Designing a minibinder against a GLPGLI family protein from Sphingobacterium

Target sequence: MKLKHIFLLFILIFIMKVKSNAQEVAGHAHYAVLRSTDSINNGPEGLWVLNAYPFVPKMAAMMRFKLEFTTTKSMFNRVKTIELEKVSNEDIKITEGLVGYKDTSWHDASYFYSFDRDIRKGMDKKGLILKTHNNFDWKISEETKKIGEFTCYKAKGDKVISYREGGEYKIRKTPVIAWFCPEIPIPFGPVFARDLPGLIFEFQYDGIVYGLTDINLTGKADIAPLPDKEILTKEQWRERLYKLAKELNVPYQ

Starting binder: MIIRLDDDEEVVLENVKILKKVQFINANGDEIKLVIFEYEGKKYRVLSFSDSEDGIFKSFLTEIKDA

Backbone model:
Amino acid sequence: MKLKHIFLLFILIFIMKVKSNAQEVAGHAHYAVLRSTDSINNGPEGLWVLNAYPFVPKMAAMMRFKLEFTTTKSMFNRVKTIELEKVSNEDIKITEGLVGYKDTSWHDASYFYSFDRDIRKGMDKKGLILKTHNNFDWKISEETKKIGEFTCYKAKGDKVISYREGGEYKIRKTPVIAWFCPEIPIPFGPVFARDLPGLIFEFQYDGIVYGLTDINLTGKADIAPLPDKEILTKEQWRERLYKLAKELNVPYQ
Amino acid sequence: MIIRLDDDEEVVLENVKILKKVQFINANGDEIKLVIFEYEGKKYRVLSFSDSEDGIFKSFLTEIKDA
Repeated sequence: MKLKHIFLLFILIFIMKVKSNAQEVAGHAHYAVLRSTDSINNGPEGLWVLNAYPFVPKMAAMMRFKLEFTTTKSMFNRVKTIELEKVSNEDIKITEGLVGYKDTSWHDASYFYSFDRDIRKGMDKKGLILKTHNNFDWKISEETKKIGEFTCYKAKGDKVISYREGGEYKIRKTPVIAWFCPEIPIPFGPVFARDLPGLIFEFQYDGIVYGLTDINLTGKADIAPLPDKEILTKEQWRERLYKLAKELNVPYQ
Repeated sequence: MIIRLDDDEEVVLENVKILKKVQFINANGDEIKLVIFEYEGKKYRVLSFSDSEDGIFKSFLTEIKDA
């Protein structure tokens, strides 16, 4: 009789702990970024640009980024640091561009949302939000490594890129590498990284590496709503640009 | 040659001599372009970031004094 009550008490305590922890997977993480300068990761064109802006690798290493997350959404942005308070805004913007950071970005369950600001003269200068559905075609390997106390798994995938050349739309694939932690069941990461069964701790592409520096599972996330701006897919944006070119009687190139 | 700066300011340069032009497209789909040129006896470089589909640019112009 007494042993049954002690056993039932341990079961109840264990059940309560499991339920409490399972309900609030949310919080924030910080990331640093590195820009490679070697020829393998950059190619000849990339090296020309980096040689013209030799401050970029050091300045990139001083940048910090924050990911706010829940299981269904995230927000990613650069955060201010003391090391960059005396640096010109121009040098900051050059460095951001060369580490693949534009501005604040969001994920929801299905889409990646990013700003597209650079609008030619005569168009709405407020910019717009591009809504993208990326398919990385992830291949998860058995390769593991420790990042802090966490075991992370390696995944390889491709970023599909659409671009115009000679008046035609073209597609290419750029390889990406991620290290994700299944212990944190968040399908998001830095920049455009998503769709792995765990928080992406490290994300690598184009000679750029984003890496997690710290994480805090607070149970809450501070995710700003999307700005009050027009939201378009890339196809909708292309249709608008084509229509505008006809209205202005110019070639759509 | 048209250069778009912050605050939608445009600079139009005529009779430039292109010394070097490199470009590539990153995984975000941005076109990154660097042009080194001479204009009125001085050397410049301009770094541009644009959407590779619409050609909209943000540019950073620098005079090259010791090159």

Every structure and binding outcome described here was predicted by computation, not measured.

1. Judged against the starting design, which served as the first baseline, the F24→I/N28→V/K58→E/L61→D variant's predicted hold was far looser. V28 lacked the amide with which N28 had hydrogen-bonded to the target's G100 backbone, and I24 left target E45 and G46 for L98 as the binder shifted. E58 formed a salt bridge with target R117, but D61 put a like charge near target E90.

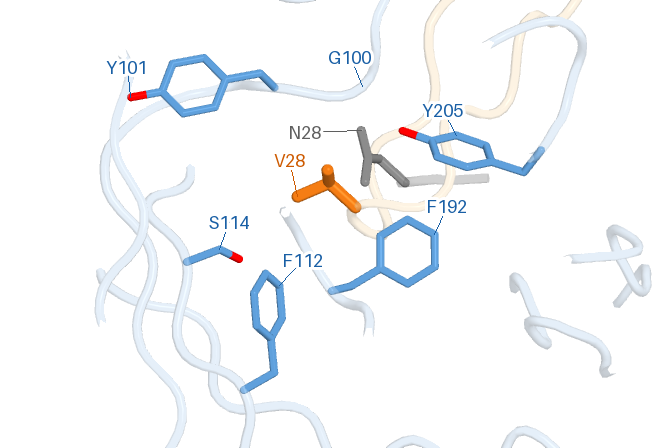
N28→V near target G100 and F192, with the old side chain gray, the new one orange and target residues blue. Only one of the repeated predictions is pictured each time, with dashes for its possible hydrogen bonds; the text follows the consensus of the predictions, so the two can differ.

2. I25→V/F49→W/F57→S/L61→M was classified as strongly reducing predicted affinity. The shorter V25 lost its packing against target Y163, while W49 added target I94 to its contacts with G97 and L98. Binder positions 57 and 61 lost only marginal contacts. No single substitution could be blamed.

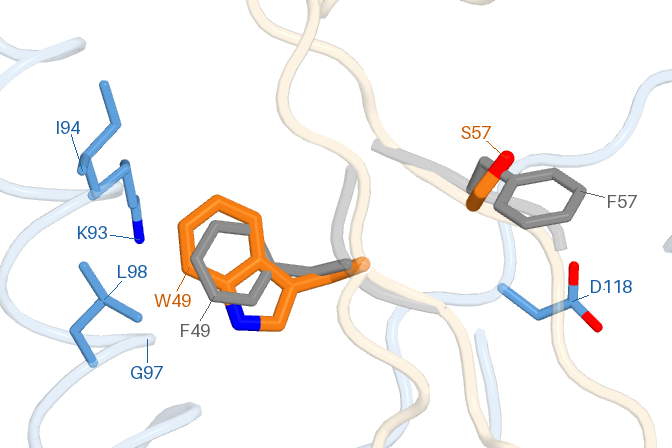
F49→W and F57→S, with target I94, G97, L98 and D118.

3. R45→S/D54→W/I56→N, compared with the baseline, produced about equivalent predicted binding and was not kept. S45 still hydrogen-bonded to target Y53, but binder loop positions 54 and 56 lost steady contact, including with target R120. Relief of repulsion between binder D54 and target D116 may have offset these losses.

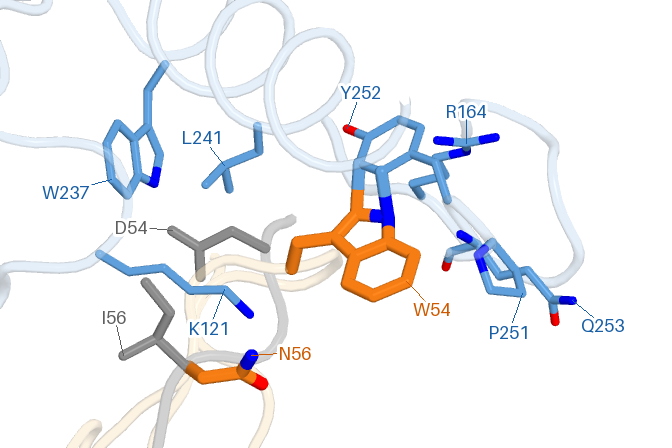
D54→W and I56→N, with target K121, W237 and L241.

4. The binder with L61→H was predicted to underperform the baseline. This strand position only grazed the target, at E90 before and K93 after, so its own contacts did not explain the result. Elsewhere, binder A27 and N28 lost hydrogen bonds to target K159 and G100.

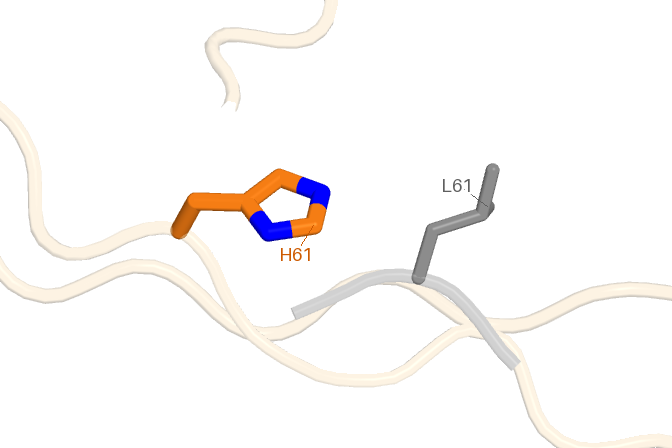
L61→H, with the old binder overlaid on the new pose and no target residue close enough to draw.

5. Modeling suggested that, upon N28→Y/F60→M/L61→K, the binder lost affinity. Y28 hydrogen-bonded to the target backbone at G97 instead of G100 and no longer met F192. M60 touched target I94 alone, where the broader phenylalanine had also covered E90 and K93. K61 stayed peripheral.

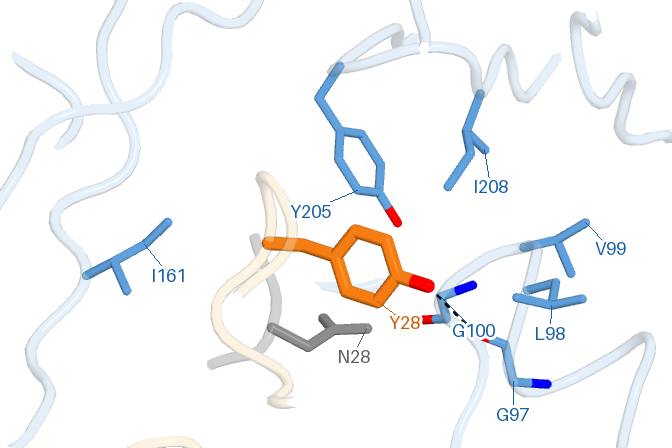
N28→Y near target G97, G100, Y205 and I208.

6. Judged against the baseline, the A27→L/L34→F/L47→M variant's predicted hold was far looser. Binder A27 had nestled against target T174, F192 and Y205, L34 against V49, and L47 against Y53 and I94. The variant could not be placed reliably, leaving no new contacts to interpret.

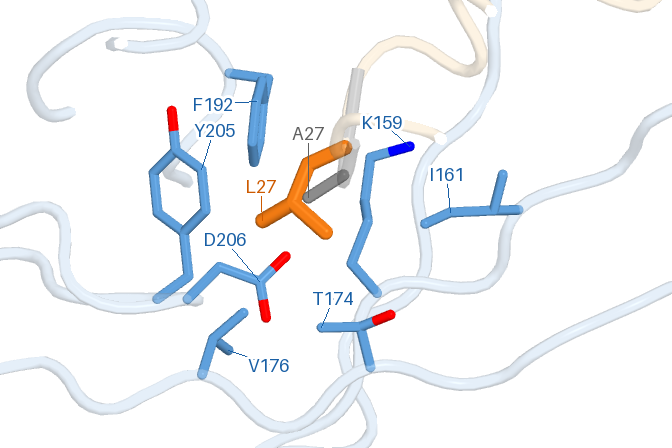
A27→L, with target K159, T174, F192 and Y205.

7. N26→R was classified as enhancing predicted affinity and became the baseline. Asparagine at this strand position had only skimmed the target. Arginine hydrogen-bonded to the backbone of target G97 and L98 and lay against L98, D206 and I208. Its greater reach and its hydrogen-bond donors probably explained the gain, and its positive charge may have suited the acidic D206.

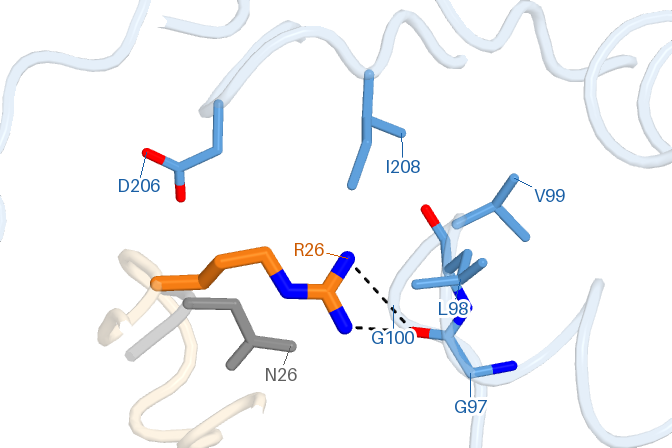
N26→R near target G97, L98, D206 and I208.

8. F24→L/I25→P/R45→K/D51→N, compared with the R26 baseline, produced tighter predicted binding, and all were carried forward. P25 kept contact with target Y163 and restored a backbone hydrogen bond to R172, perhaps by restraining the strand. N51 traded a salt bridge with target K234 for contact with D116, a plausible neighbor for a neutral amide. K45 preserved the bond to target A52, while L24 made little contact. Their contributions were not separated.

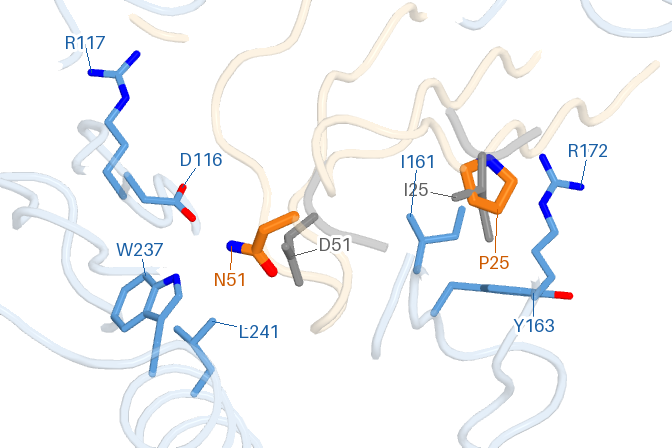
I25→P and D51→N, with target Y163, R172 and D116.

9. The binder with P25→V/A27→L/K58→E/F60→Y was predicted to fall far short of the new baseline. L27 lost the backbone hydrogen bonds to target K159 and D206, and V25 lost its grip on Y163 and R172. These losses apparently outweighed a salt bridge from E58 to target R117. Y60 kept phenylalanine's contacts.

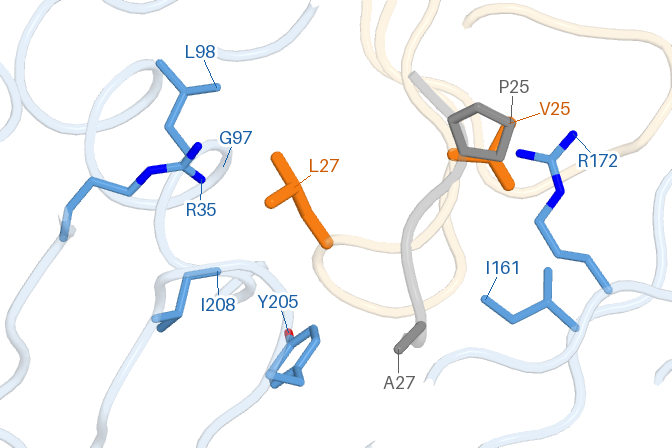
A27→L and P25→V, with target I161, R172 and Y205 and the old binder overlaid on the new pose.

10. Modeling suggested that, upon V22→R/Q23→N/A27→I/N28→Y, the binder lost much affinity. Enlarging position 27 again coincided with losing the bonds to target K159 and D206, and the shorter N23 no longer reached the backbone of target R164. R22 kept valine's contacts, and Y28 gained a bond to target G100.

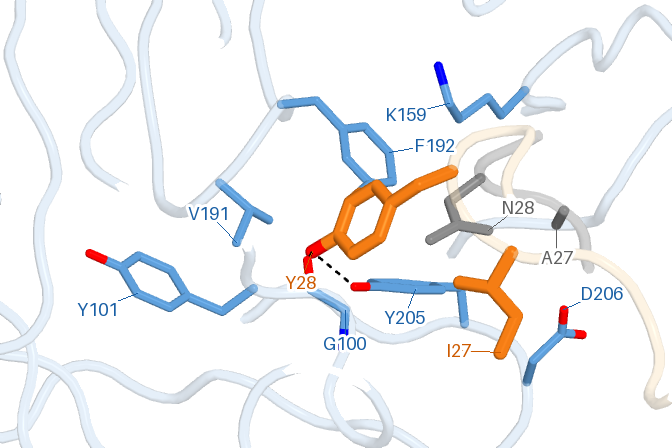
A27→I and N28→Y, with target G100, F192 and Y205 and the old binder overlaid on the new pose.

11. Judged against the baseline, the I3→L/F37→I/G55→F variant's predicted hold was neither firmer nor looser, and it was set aside. L3 and I37 made no lasting contact. F55 reached hydrophobic target residues L244, A245, L248 and V250, which glycine had not. However, the binder shifted and its R26 lost the bonds to target G97 and L98, possibly cancelling any benefit.

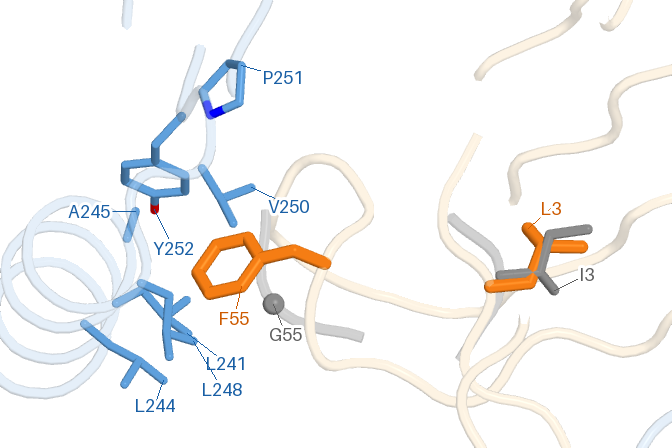
G55→F and I3→L, with target L244, A245, L248 and V250 and the old binder overlaid on the new pose.

12. A27→W was classified as strongly reducing predicted affinity. Of alanine's contacts, tryptophan kept only target Y205, losing F192 and the backbone hydrogen bonds to K159 and D206. This substitution isolated position 27. Together with the leucine and isoleucine variants, it suggested that a small side chain lets the loop's backbone approach closely enough to bond.

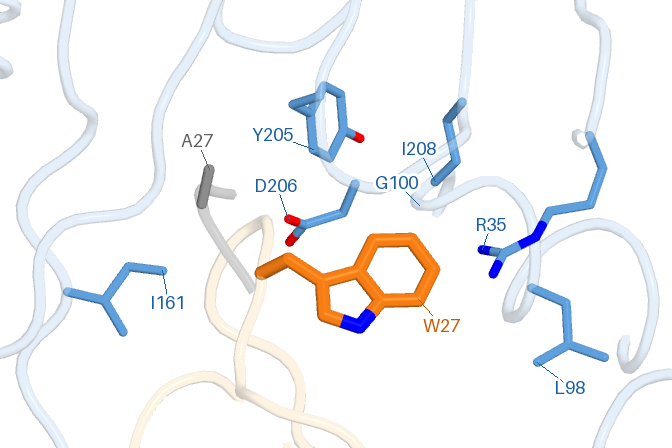
A27→W near target I161, Y205 and D206.

13. I32→L/L34→I/D54→R, compared with the baseline, produced far looser predicted binding. L32 and I34 both kept contact with target V49. Loop position 54 exchanged a salt bridge with target R164 for one with D116, but brought positive charge near target K102. Binder P25 also lost target Y163 and R172, so repulsion was only one possible cause.

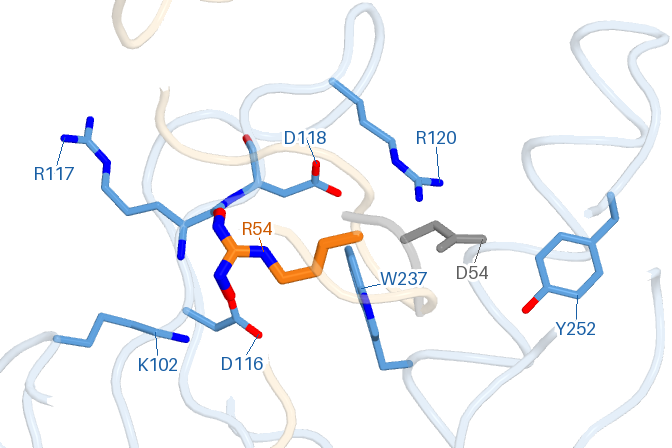
D54→R near target K102, D116 and W237.

14. The binder with R4→H/E31→I/K58→E was predicted to outbind the baseline and replaced it. H4 stayed against target R120 without arginine's like-charge approach to K125. I31 laid a hydrophobic side chain on target Y163, which glutamate had merely brushed, and E58 settled against the oppositely charged target K93, which lysine had hardly met. Any of these may have helped, though K58→E had also appeared in variants 1 and 9, which fared far worse.

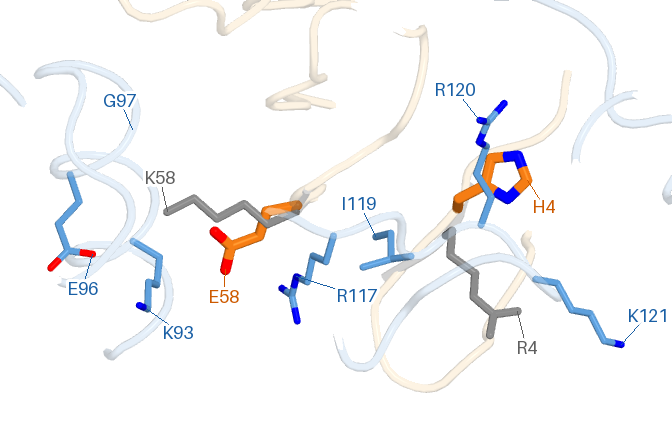
R4→H and K58→E, with target K93, I119 and R120.

15. Modeling suggested that, upon E10→L/K20→R/G55→F, the binder lost affinity relative to the new baseline. R20 stayed on target W48 but lost lysine's salt bridge to E45, while L10 remained marginal. F55 reached target L241 and A245, and again the binder shifted, this time separating its H4 from target R120 and its I31 from Y163.

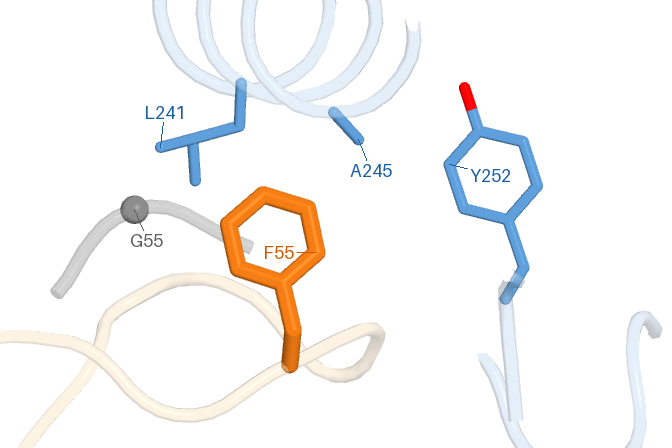
G55→F, with target L241, A245 and Y252 and the old binder overlaid on the new pose.

16. Judged against the baseline, the D54→N variant's predicted hold was essentially unchanged, and it was not adopted. N54 kept the hydrogen bond to the backbone of target Q253 but lost contact with R120 and Y252. The negative charge therefore seemed dispensable here.

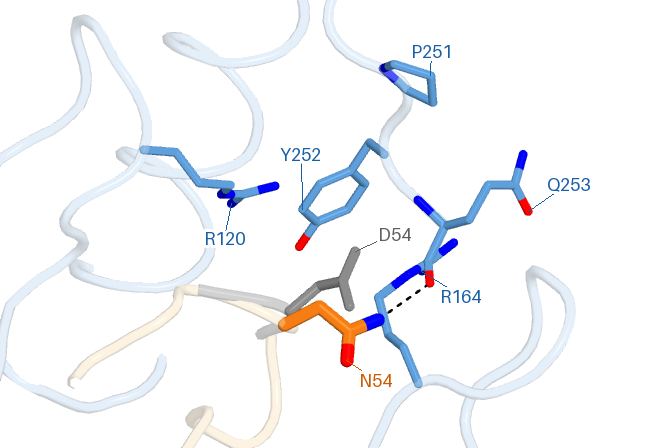
D54→N near target R120, Y252 and Q253.

The best design was variant 14, predicted to bind far better than the start. It carried R4→H/F24→L/I25→P/N26→R/E31→I/R45→K/D51→N/K58→E.

Final binder: MIIHLDDDEEVVLENVKILKKVQLPRANGDIIKLVIFEYEGKKYKVLSFSNSEDGIFESFLTEIKDA

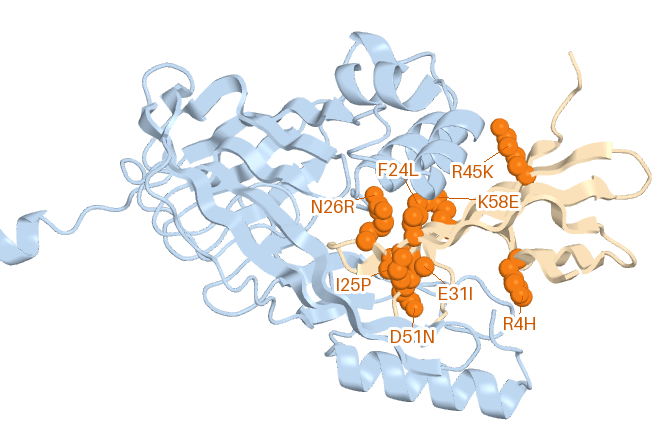
The whole final complex, with the target pale blue, the binder pale orange and side chains that differ from the start as orange spheres.

The predictions spoke most clearly about binder positions 26 and 27. They favored a long, positive arginine at 26, which in the final complex had left target G97 and L98 and formed a salt bridge with D206. At 27 they favored a small alanine, seated against target T174, F192 and Y205 with its backbone bonded to K159 and D206. Nearby, the best design had an amide at 28 for target G100 and nonpolar P25 and I31 for target Y163, although these positions were changed only in combinations.

Hydrophobic binder residues carried much of the remaining interface: V22, I32, L34, L47, F49 and F60 covered the target helices around W48, V49, I94 and L98. The favored design also matched charges, pairing binder D7, K20, D30 and E53 with target K125, E45, K102 and R238, respectively, and placing neutral N51 beside target D116.

The predictions argued strongly against bulk at binder position 27. More tentatively, they disfavored arginine at 54 and replacement of L61, since every variant that altered this leucine fared worse despite its scant contact. Variants that added hydrophobic contact through F55 shifted the binder and brought no predicted gain.